Target, a NET domain-containing protein from a Chlamydiota bacterium: MDSKEYEKRRYFLESLKKLHASEYGDIVRILKQEGVTYSENTNGIFFDVSKITQKAFNALEKFMNFVNMNRKELADREKIINKLSSHPK

Starting design, a 64-residue minibinder: PPLEARLSPEAREVLRETEEEIQRLPLSPGSLYFFLALPRRGISEEDVQIVTELAREMIERKRQ

Co-folded model of the target and the binder:
């Protein structure tokens, strides 16, 4: 892997840290669908983002983009609701 | 209070087992390991989140 791809994955890893526990199952589903090698015990999973295929990485990126857009939409709707409740000016 | 102190007894056991597994990870400076706890053994979603956060801190300390 070249250094630009490594830096991209390193940066992307920070966005994965922002996932909520309710979203962890979706990550596992993607890893299984893409055939990613991961260590699984009874308590959770480990995988190395630097060693997955480009296809698997792209699937994770697509998922995180979806999650981030969803959170932005929900946050925007919450602001509208709060303005309606608190007599926004 | 410390995050570990907020865990249920079962979630503390999950964390202890996870720490043992982290000690066995073949980490290098270039590794980008990511861990997710799963809602198994009846632990709450809050406990899943806390275990995951604490385990990631353990991985970061080990990457040295």
């Amino acid at each position: 892997m070249d250094s630009k791809e490594y830096e991209k994955r390193r940066y992307f890893l920070e966005s994965l840290k922002k996932l909520h526990a309710s979203e962890y199952g979706d990550i596992v589903r993607i890893l299984k669908q893409e055939g990613v090698t991961y260590s699984e015990n009874t308590n959770g999973i480990f995988f190395d983002v630097s060693k997955i295929t480009q296809k698997a990485f792209n699937a994770l990126e697509k998922f995180m983009n979806f999650v981030n857009m969803n959170r932005k939409e929900l946050a925007d709707r919450e602001k509208i609701i709060n303005k309606l409740s608190s007599h926004p000016k | 209070p410390p995050l570990e102190a907020r865990l249920s007894p079962e979630a503390r056991e999950v964390l202890r087992e996870t720490e043992e597994e982290i000690q066995r990870l073949p980490l290098s400076p270039g590794s980008l390991y990511f861990f997710l706890a799963l809602p198994r053994r009846g632990i709450s979603e809050e406990d899943v989140q806390i275990v995951t956060e604490l385990a990631r801190e353990m991985i970061e300390r080990k990457r040295q």

The site combines a target strand, Gly44 to Asp48, with the loop before it, which carries Asn43, and a neighbouring helical surface that includes Leu13, Lys17, Ala21 and Tyr24. The binder lays its own short strand alongside, with Leu32, Phe34, Leu36 and Leu38 making backbone hydrogen bonds to the target's Val49, Phe47, Ile45 and Asn43, respectively. The binder's first helix meets target Asn43 and Phe46, and its second helix reaches the helical surface.

All structures and binding outcomes here are computed predictions, and none comes from an experiment. Each mutant is made from, and compared with, the best design so far, which I call the parent.

E21N leaves predicted binding about the same. In the binder's first helix, Glu21 hydrogen-bonds to target Asn41 and rests against both Asn41 and Phe46. The shorter asparagine keeps only the Phe46 contact, which suggests that the link to Asn41 contributes little. The parent keeps Glu21.

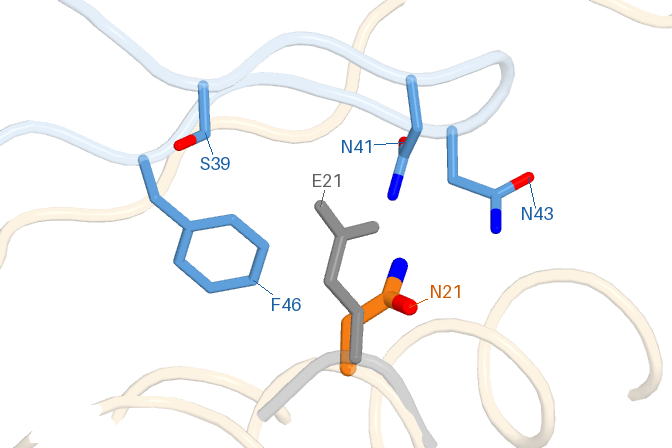
E21N beside target Asn41, Asn43 and Phe46, with the old side chain in gray, the new one in orange and target residues in blue. Here and below, any dashes link polar atoms that lie close in one sampled model; the description keeps to bonds found in a majority of the models.

Y33F makes no appreciable difference to predicted binding. Either ring at this position on the binder's strand lies against target Phe47 and Asp48, so the tyrosine hydroxyl appears dispensable. The change is not carried forward.

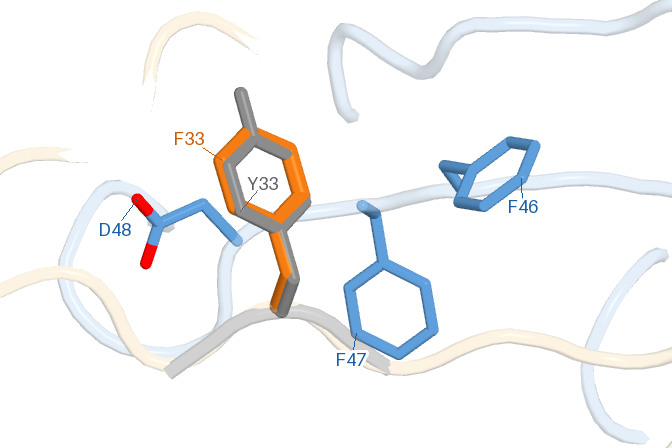
Y33F with target Phe46, Phe47 and Asp48.

F35L is predicted to impair binding. Phe35, in the middle of the binder's strand, spreads across target Gly44, Ile45 and Phe46, whereas leucine reaches only Phe46. Binder Tyr33 picks up a contact with Phe46, but the binder's Glu21, Leu36 and Glu45 lose interactions with the target's Asn41, Ile45 and Ser22, respectively. A broad, flat ring probably covers this stretch of strand better than a branched side chain can, and Phe35 stays.

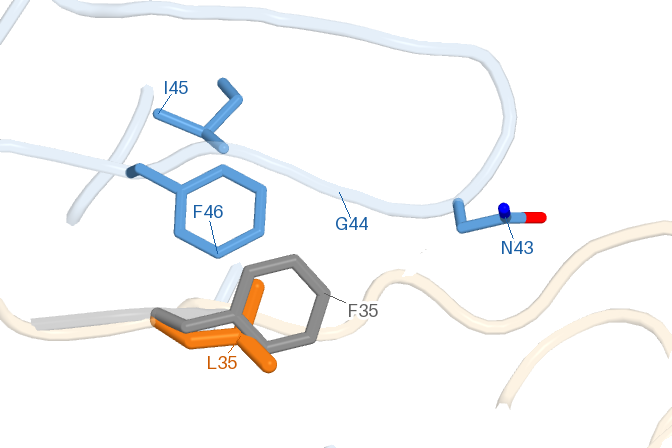
F35L with the target stretch from Asn43 to Phe46.

With F34A, predicted binding is stronger. The binder's Phe34 extends from the strand to target Leu13, Leu16, Lys17 and Phe47. Alanine keeps just the Phe47 contact and the backbone hydrogen bond to that residue, and binder Arg56 also loses its hydrogen bond to the backbone of target Lys17. These losses do not explain the gain. One possibility is that the ring is too bulky for the space beside the target helix, and a methyl group lets the strands pair more comfortably. This mutant becomes the parent.

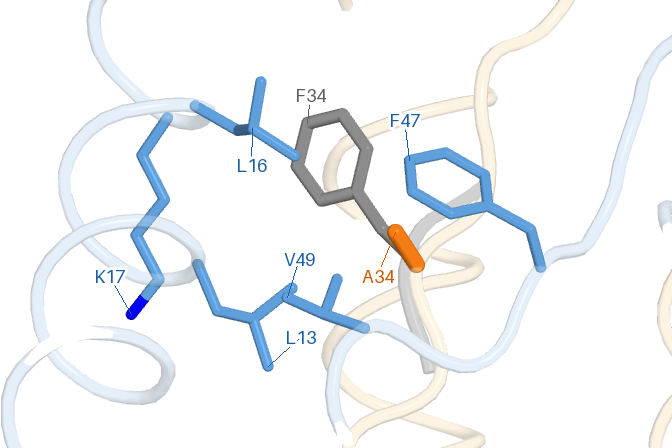
F34A among target Leu13, Leu16, Lys17 and Phe47.

L38K is predicted to improve binding. In the loop after the binder's strand, Leu38 touches target Val28 and Gly44. Lysine lies against target Tyr24 instead and preserves the backbone hydrogen bond to Asn43. Nearby, binder Leu36 gains contacts with target Leu16 and Leu19, and binder Pro39 with target Ala21. In exchange, the salt bridge from binder Arg40 to target Glu40 goes, as does the packing of binder Glu21 and Phe35 against target Asn41 and Ile45, respectively. Lysine's long, flexible chain suits the face of an aromatic ring, and it may let this segment settle closer to the target helices. The parent is now F34A/L38K.

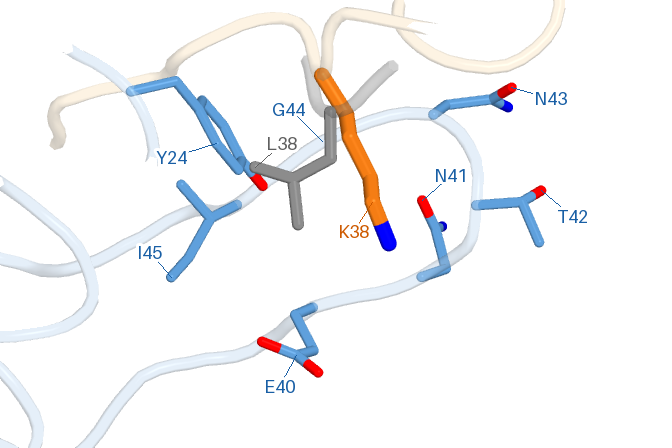
L38K with target Tyr24 and the segment from Glu40 to Ile45.

R63I weakens predicted binding. Arg63, at the end of the binder's second helix, only grazes target Tyr6, and isoleucine has no lasting contact with the target. New hydrogen bonds from binder Ser28 to target Lys51 and from binder Ser31 to target Asp48 do not make up the difference. The contacts offer little explanation, though a long polar side chain may simply suit this helix end better. Arg63 is retained.

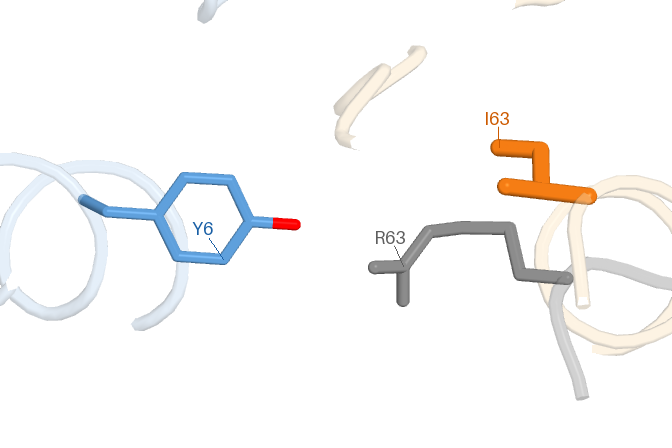
R63I near target Tyr6.

For E17M, predicted binding is essentially unchanged. Glu17 in the binder's first helix hydrogen-bonds to target Asn43, while methionine merely brushes it. That bond seems to be worth little on balance, perhaps because water can satisfy the same groups. The parent stays as it is.

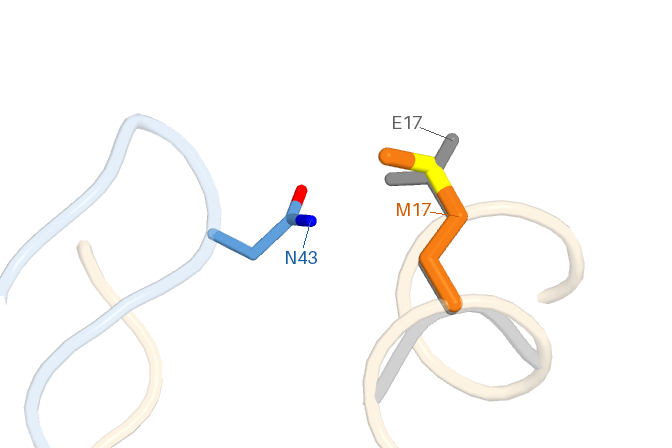
E17M next to target Asn43.

F35Y gives weaker predicted binding. Tyrosine keeps the ring's contacts with target Gly44 and Phe46 and adds a hydrogen bond to the backbone of Asn43, while binder Glu45 loses its packing against target Ala21. Accommodating the hydroxyl may cost more than the new bond returns, or may nudge the binder out of position. Taken with the leucine mutant, this points to a preference for a plain aromatic ring, and the parent keeps Phe35.

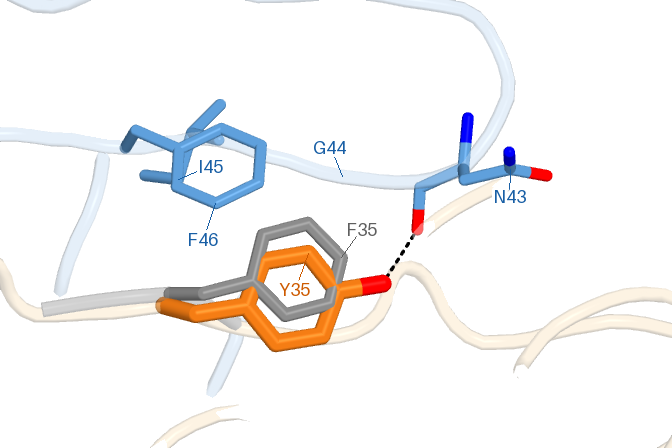
F35Y alongside target Asn43, Gly44, Ile45 and Phe46.

V48L is predicted to strengthen binding. Val48, in the binder's second helix, touches target Ala21 and Tyr24 in the starting design but has no consistent target contact in the current parent. Leucine just reaches Ala21, and binder Phe35 gains a contact with target Asn43. So light a touch is a thin explanation, and the longer side chain may also help by filling space between the binder's helix and the interface. The change is kept, making the parent F34A/L38K/V48L.

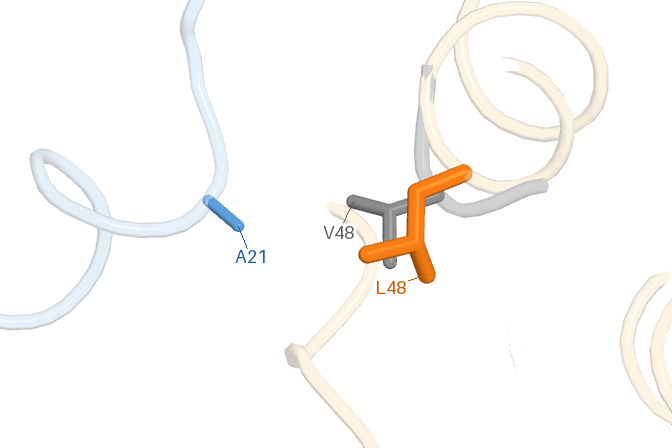
V48L near target Ala21.

E53V has no clear effect on predicted binding. Glu53 on the binder's second helix skims target Lys17, and valine packs against it more fully. The added nonpolar contact may be offset by the loss of a negative charge near the lysine. Glu53 remains.

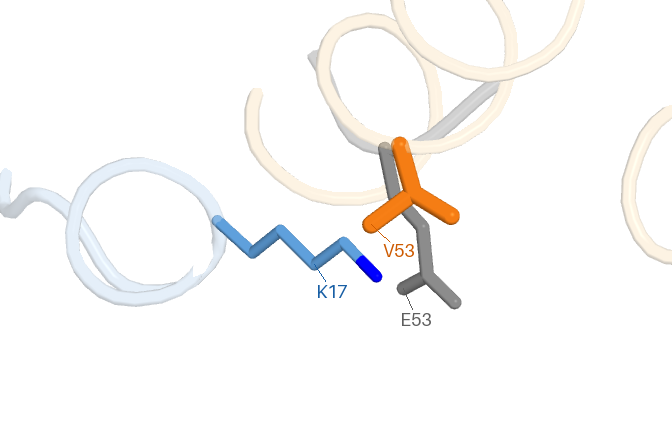
E53V beside target Lys17.

Predicted binding is weaker with E45L. The binder's Glu45, early in the second helix, rests against target His20 and Ala21 and hydrogen-bonds to the Ala21 backbone. Leucine cannot make that bond with its side chain and hardly reaches either residue. Ala21 lies at the start of a target helix, where exposed backbone NH groups generally welcome a carboxylate, so glutamate is plausibly well matched here. The change is dropped.

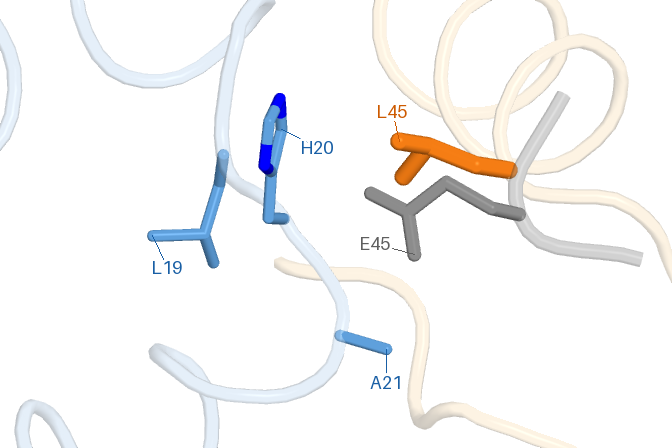
E45L with target Leu19, His20 and Ala21.

V14I comes out level with the parent in predicted binding. Valine and isoleucine at this spot in the binder's first helix both touch target Asn43, and the extra carbon finds no new partner. Val14 stays.

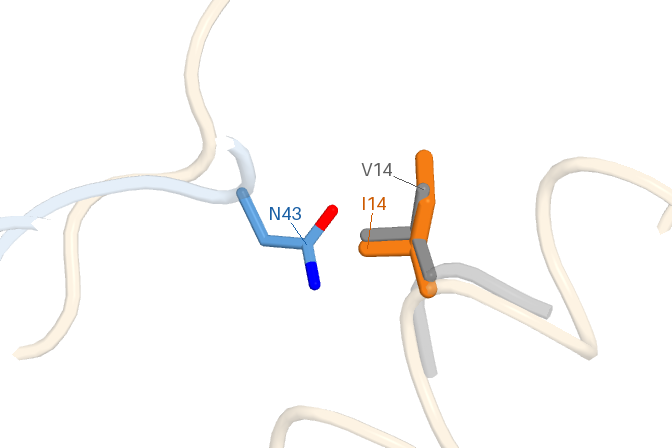
V14I next to target Asn43.

A34P is predicted to impair binding severely. Proline touches target Leu13, Leu16 and Val49 as well as Phe47, but the backbone hydrogen bond between binder Ala34 and target Phe47 disappears. Proline has no amide hydrogen to donate, and its ring restricts the backbone, so it probably disrupts the strand pairing at its centre. Both phenylalanine and proline touch more of the target than alanine does and both fare worse, which suggests that this position depends on its backbone more than on side-chain packing. Ala34 is retained.

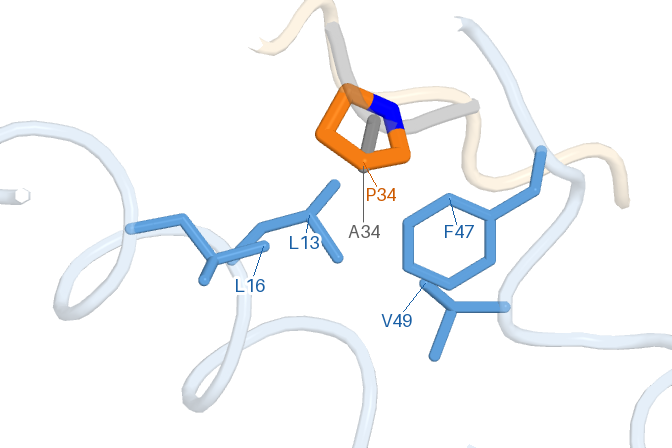
A34P among target Leu13, Leu16, Phe47 and Val49.

With A37Q, predicted binding weakens. Ala37 ends the binder's strand and sits lightly against target Tyr24, Asn43 and Gly44. Glutamine adds a hydrogen bond to the Asn43 backbone, but the binder's Phe35, Leu36 and Glu45 lose contact with the target's Asn43, Leu19 and His20, respectively. The larger side chain seems to gain its bond at the expense of the surrounding fit, so the parent keeps alanine.

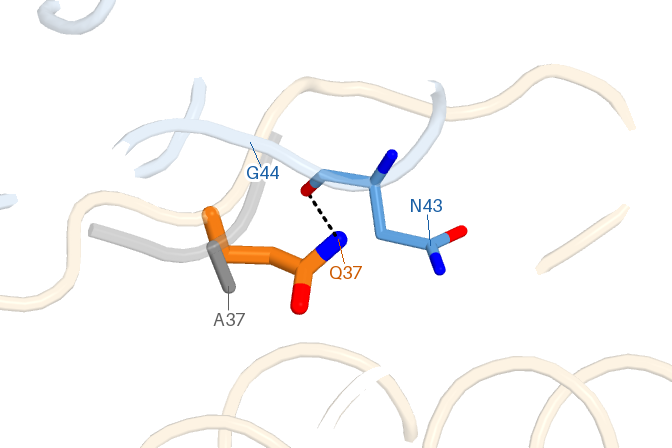
A37Q beside target Asn43 and Gly44.

E45M is predicted to impair binding. Unlike leucine, methionine preserves the packing against target His20 and Ala21, yet it also lacks the hydrogen bond to the Ala21 backbone. Both replacements remove that bond and the negative charge, which supports the idea that the carboxylate is what matters at binder position 45. Glu45 stays in place.

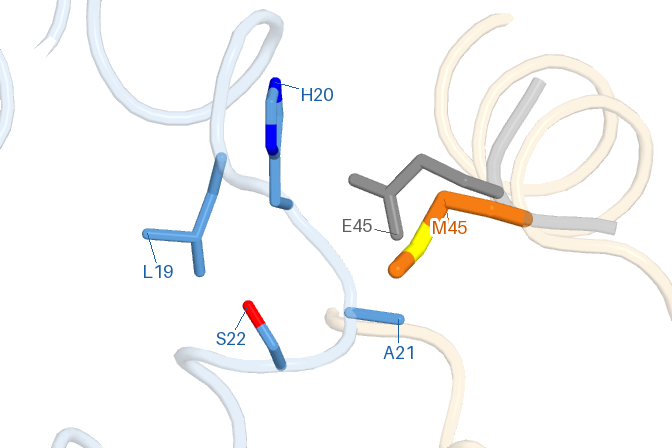
E45M with the target stretch from Leu19 to Ser22.

Q49R leaves predicted binding roughly where it is. In the parent, Gln49 on the binder's second helix makes only glancing contact with target Lys17 through His20, and arginine brushes His20 alone. Neither appears to contribute much, and the change is not adopted.

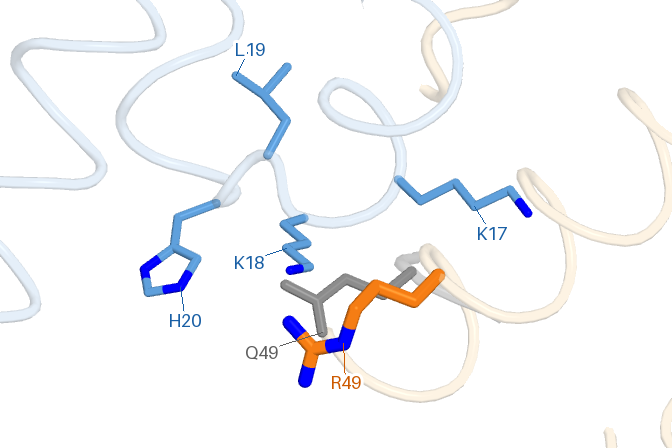
Q49R near target Lys17, Lys18, Leu19 and His20.

K38I makes predicted binding much weaker. Isoleucine keeps the backbone hydrogen bond to target Asn43, but it lies against Asn43 and Gly44 and gives up lysine's contact with Tyr24. The binder's Leu36, Pro39 and Glu45 also lose their packing against the target's Leu19, Tyr24 and Ala21, respectively, and a new hydrogen bond from binder Arg56 to the backbone of target Leu16 does not compensate. Leucine and isoleucine at this position both sit by Gly44 and both do worse than lysine, so reaching Tyr24 probably helps seat this whole region. Lys38 is kept.

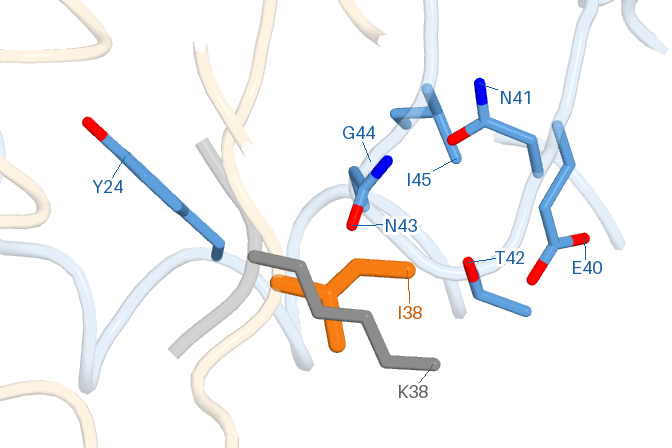
K38I with target Tyr24, Asn43 and Gly44.

The best design overall is F34A/L38K/V48L, with a confidently modelled interface and far stronger predicted binding than the starting design.

Its sequence: PPLEARLSPEAREVLRETEEEIQRLPLSPGSLYAFLAKPRRGISEEDLQIVTELAREMIERKRQ

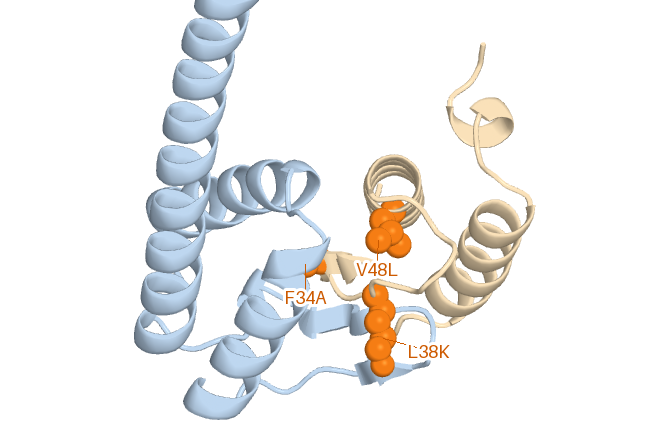
The final complex, with the target in pale blue, the binder in pale orange and the side chains changed by F34A/L38K/V48L as orange spheres.

For this target, the predictions favor a binder that pairs a strand with the target's own, through the backbones of binder residues 32, 34, 36 and 38. In the modelled complex, binder Leu32 and Leu36 supply hydrophobic packing against the target helices, although neither is varied here. Between them, the preference is for a small residue with a free backbone NH at position 34, and for phenylalanine at 35, over target Gly44 and Phe46. Further along the binder, the predictions favor alanine at 37, lysine at 38 against target Tyr24, glutamate at 45 to meet the backbone of target Ala21, and leucine at 48. Arginine is also preferred to isoleucine at 63, for less obvious reasons.

The changes most strongly disfavored are proline at binder position 34 and isoleucine at 38. The predictions also argue against a bulky ring at 34, leucine at 35 and nonpolar replacements at 45, and against tyrosine at 35 or glutamine at 37, where an added hydrogen bond comes with lost packing elsewhere. Binder positions 14, 17, 21, 33, 49 and 53 each tolerate the one substitution tried, with no predicted gain.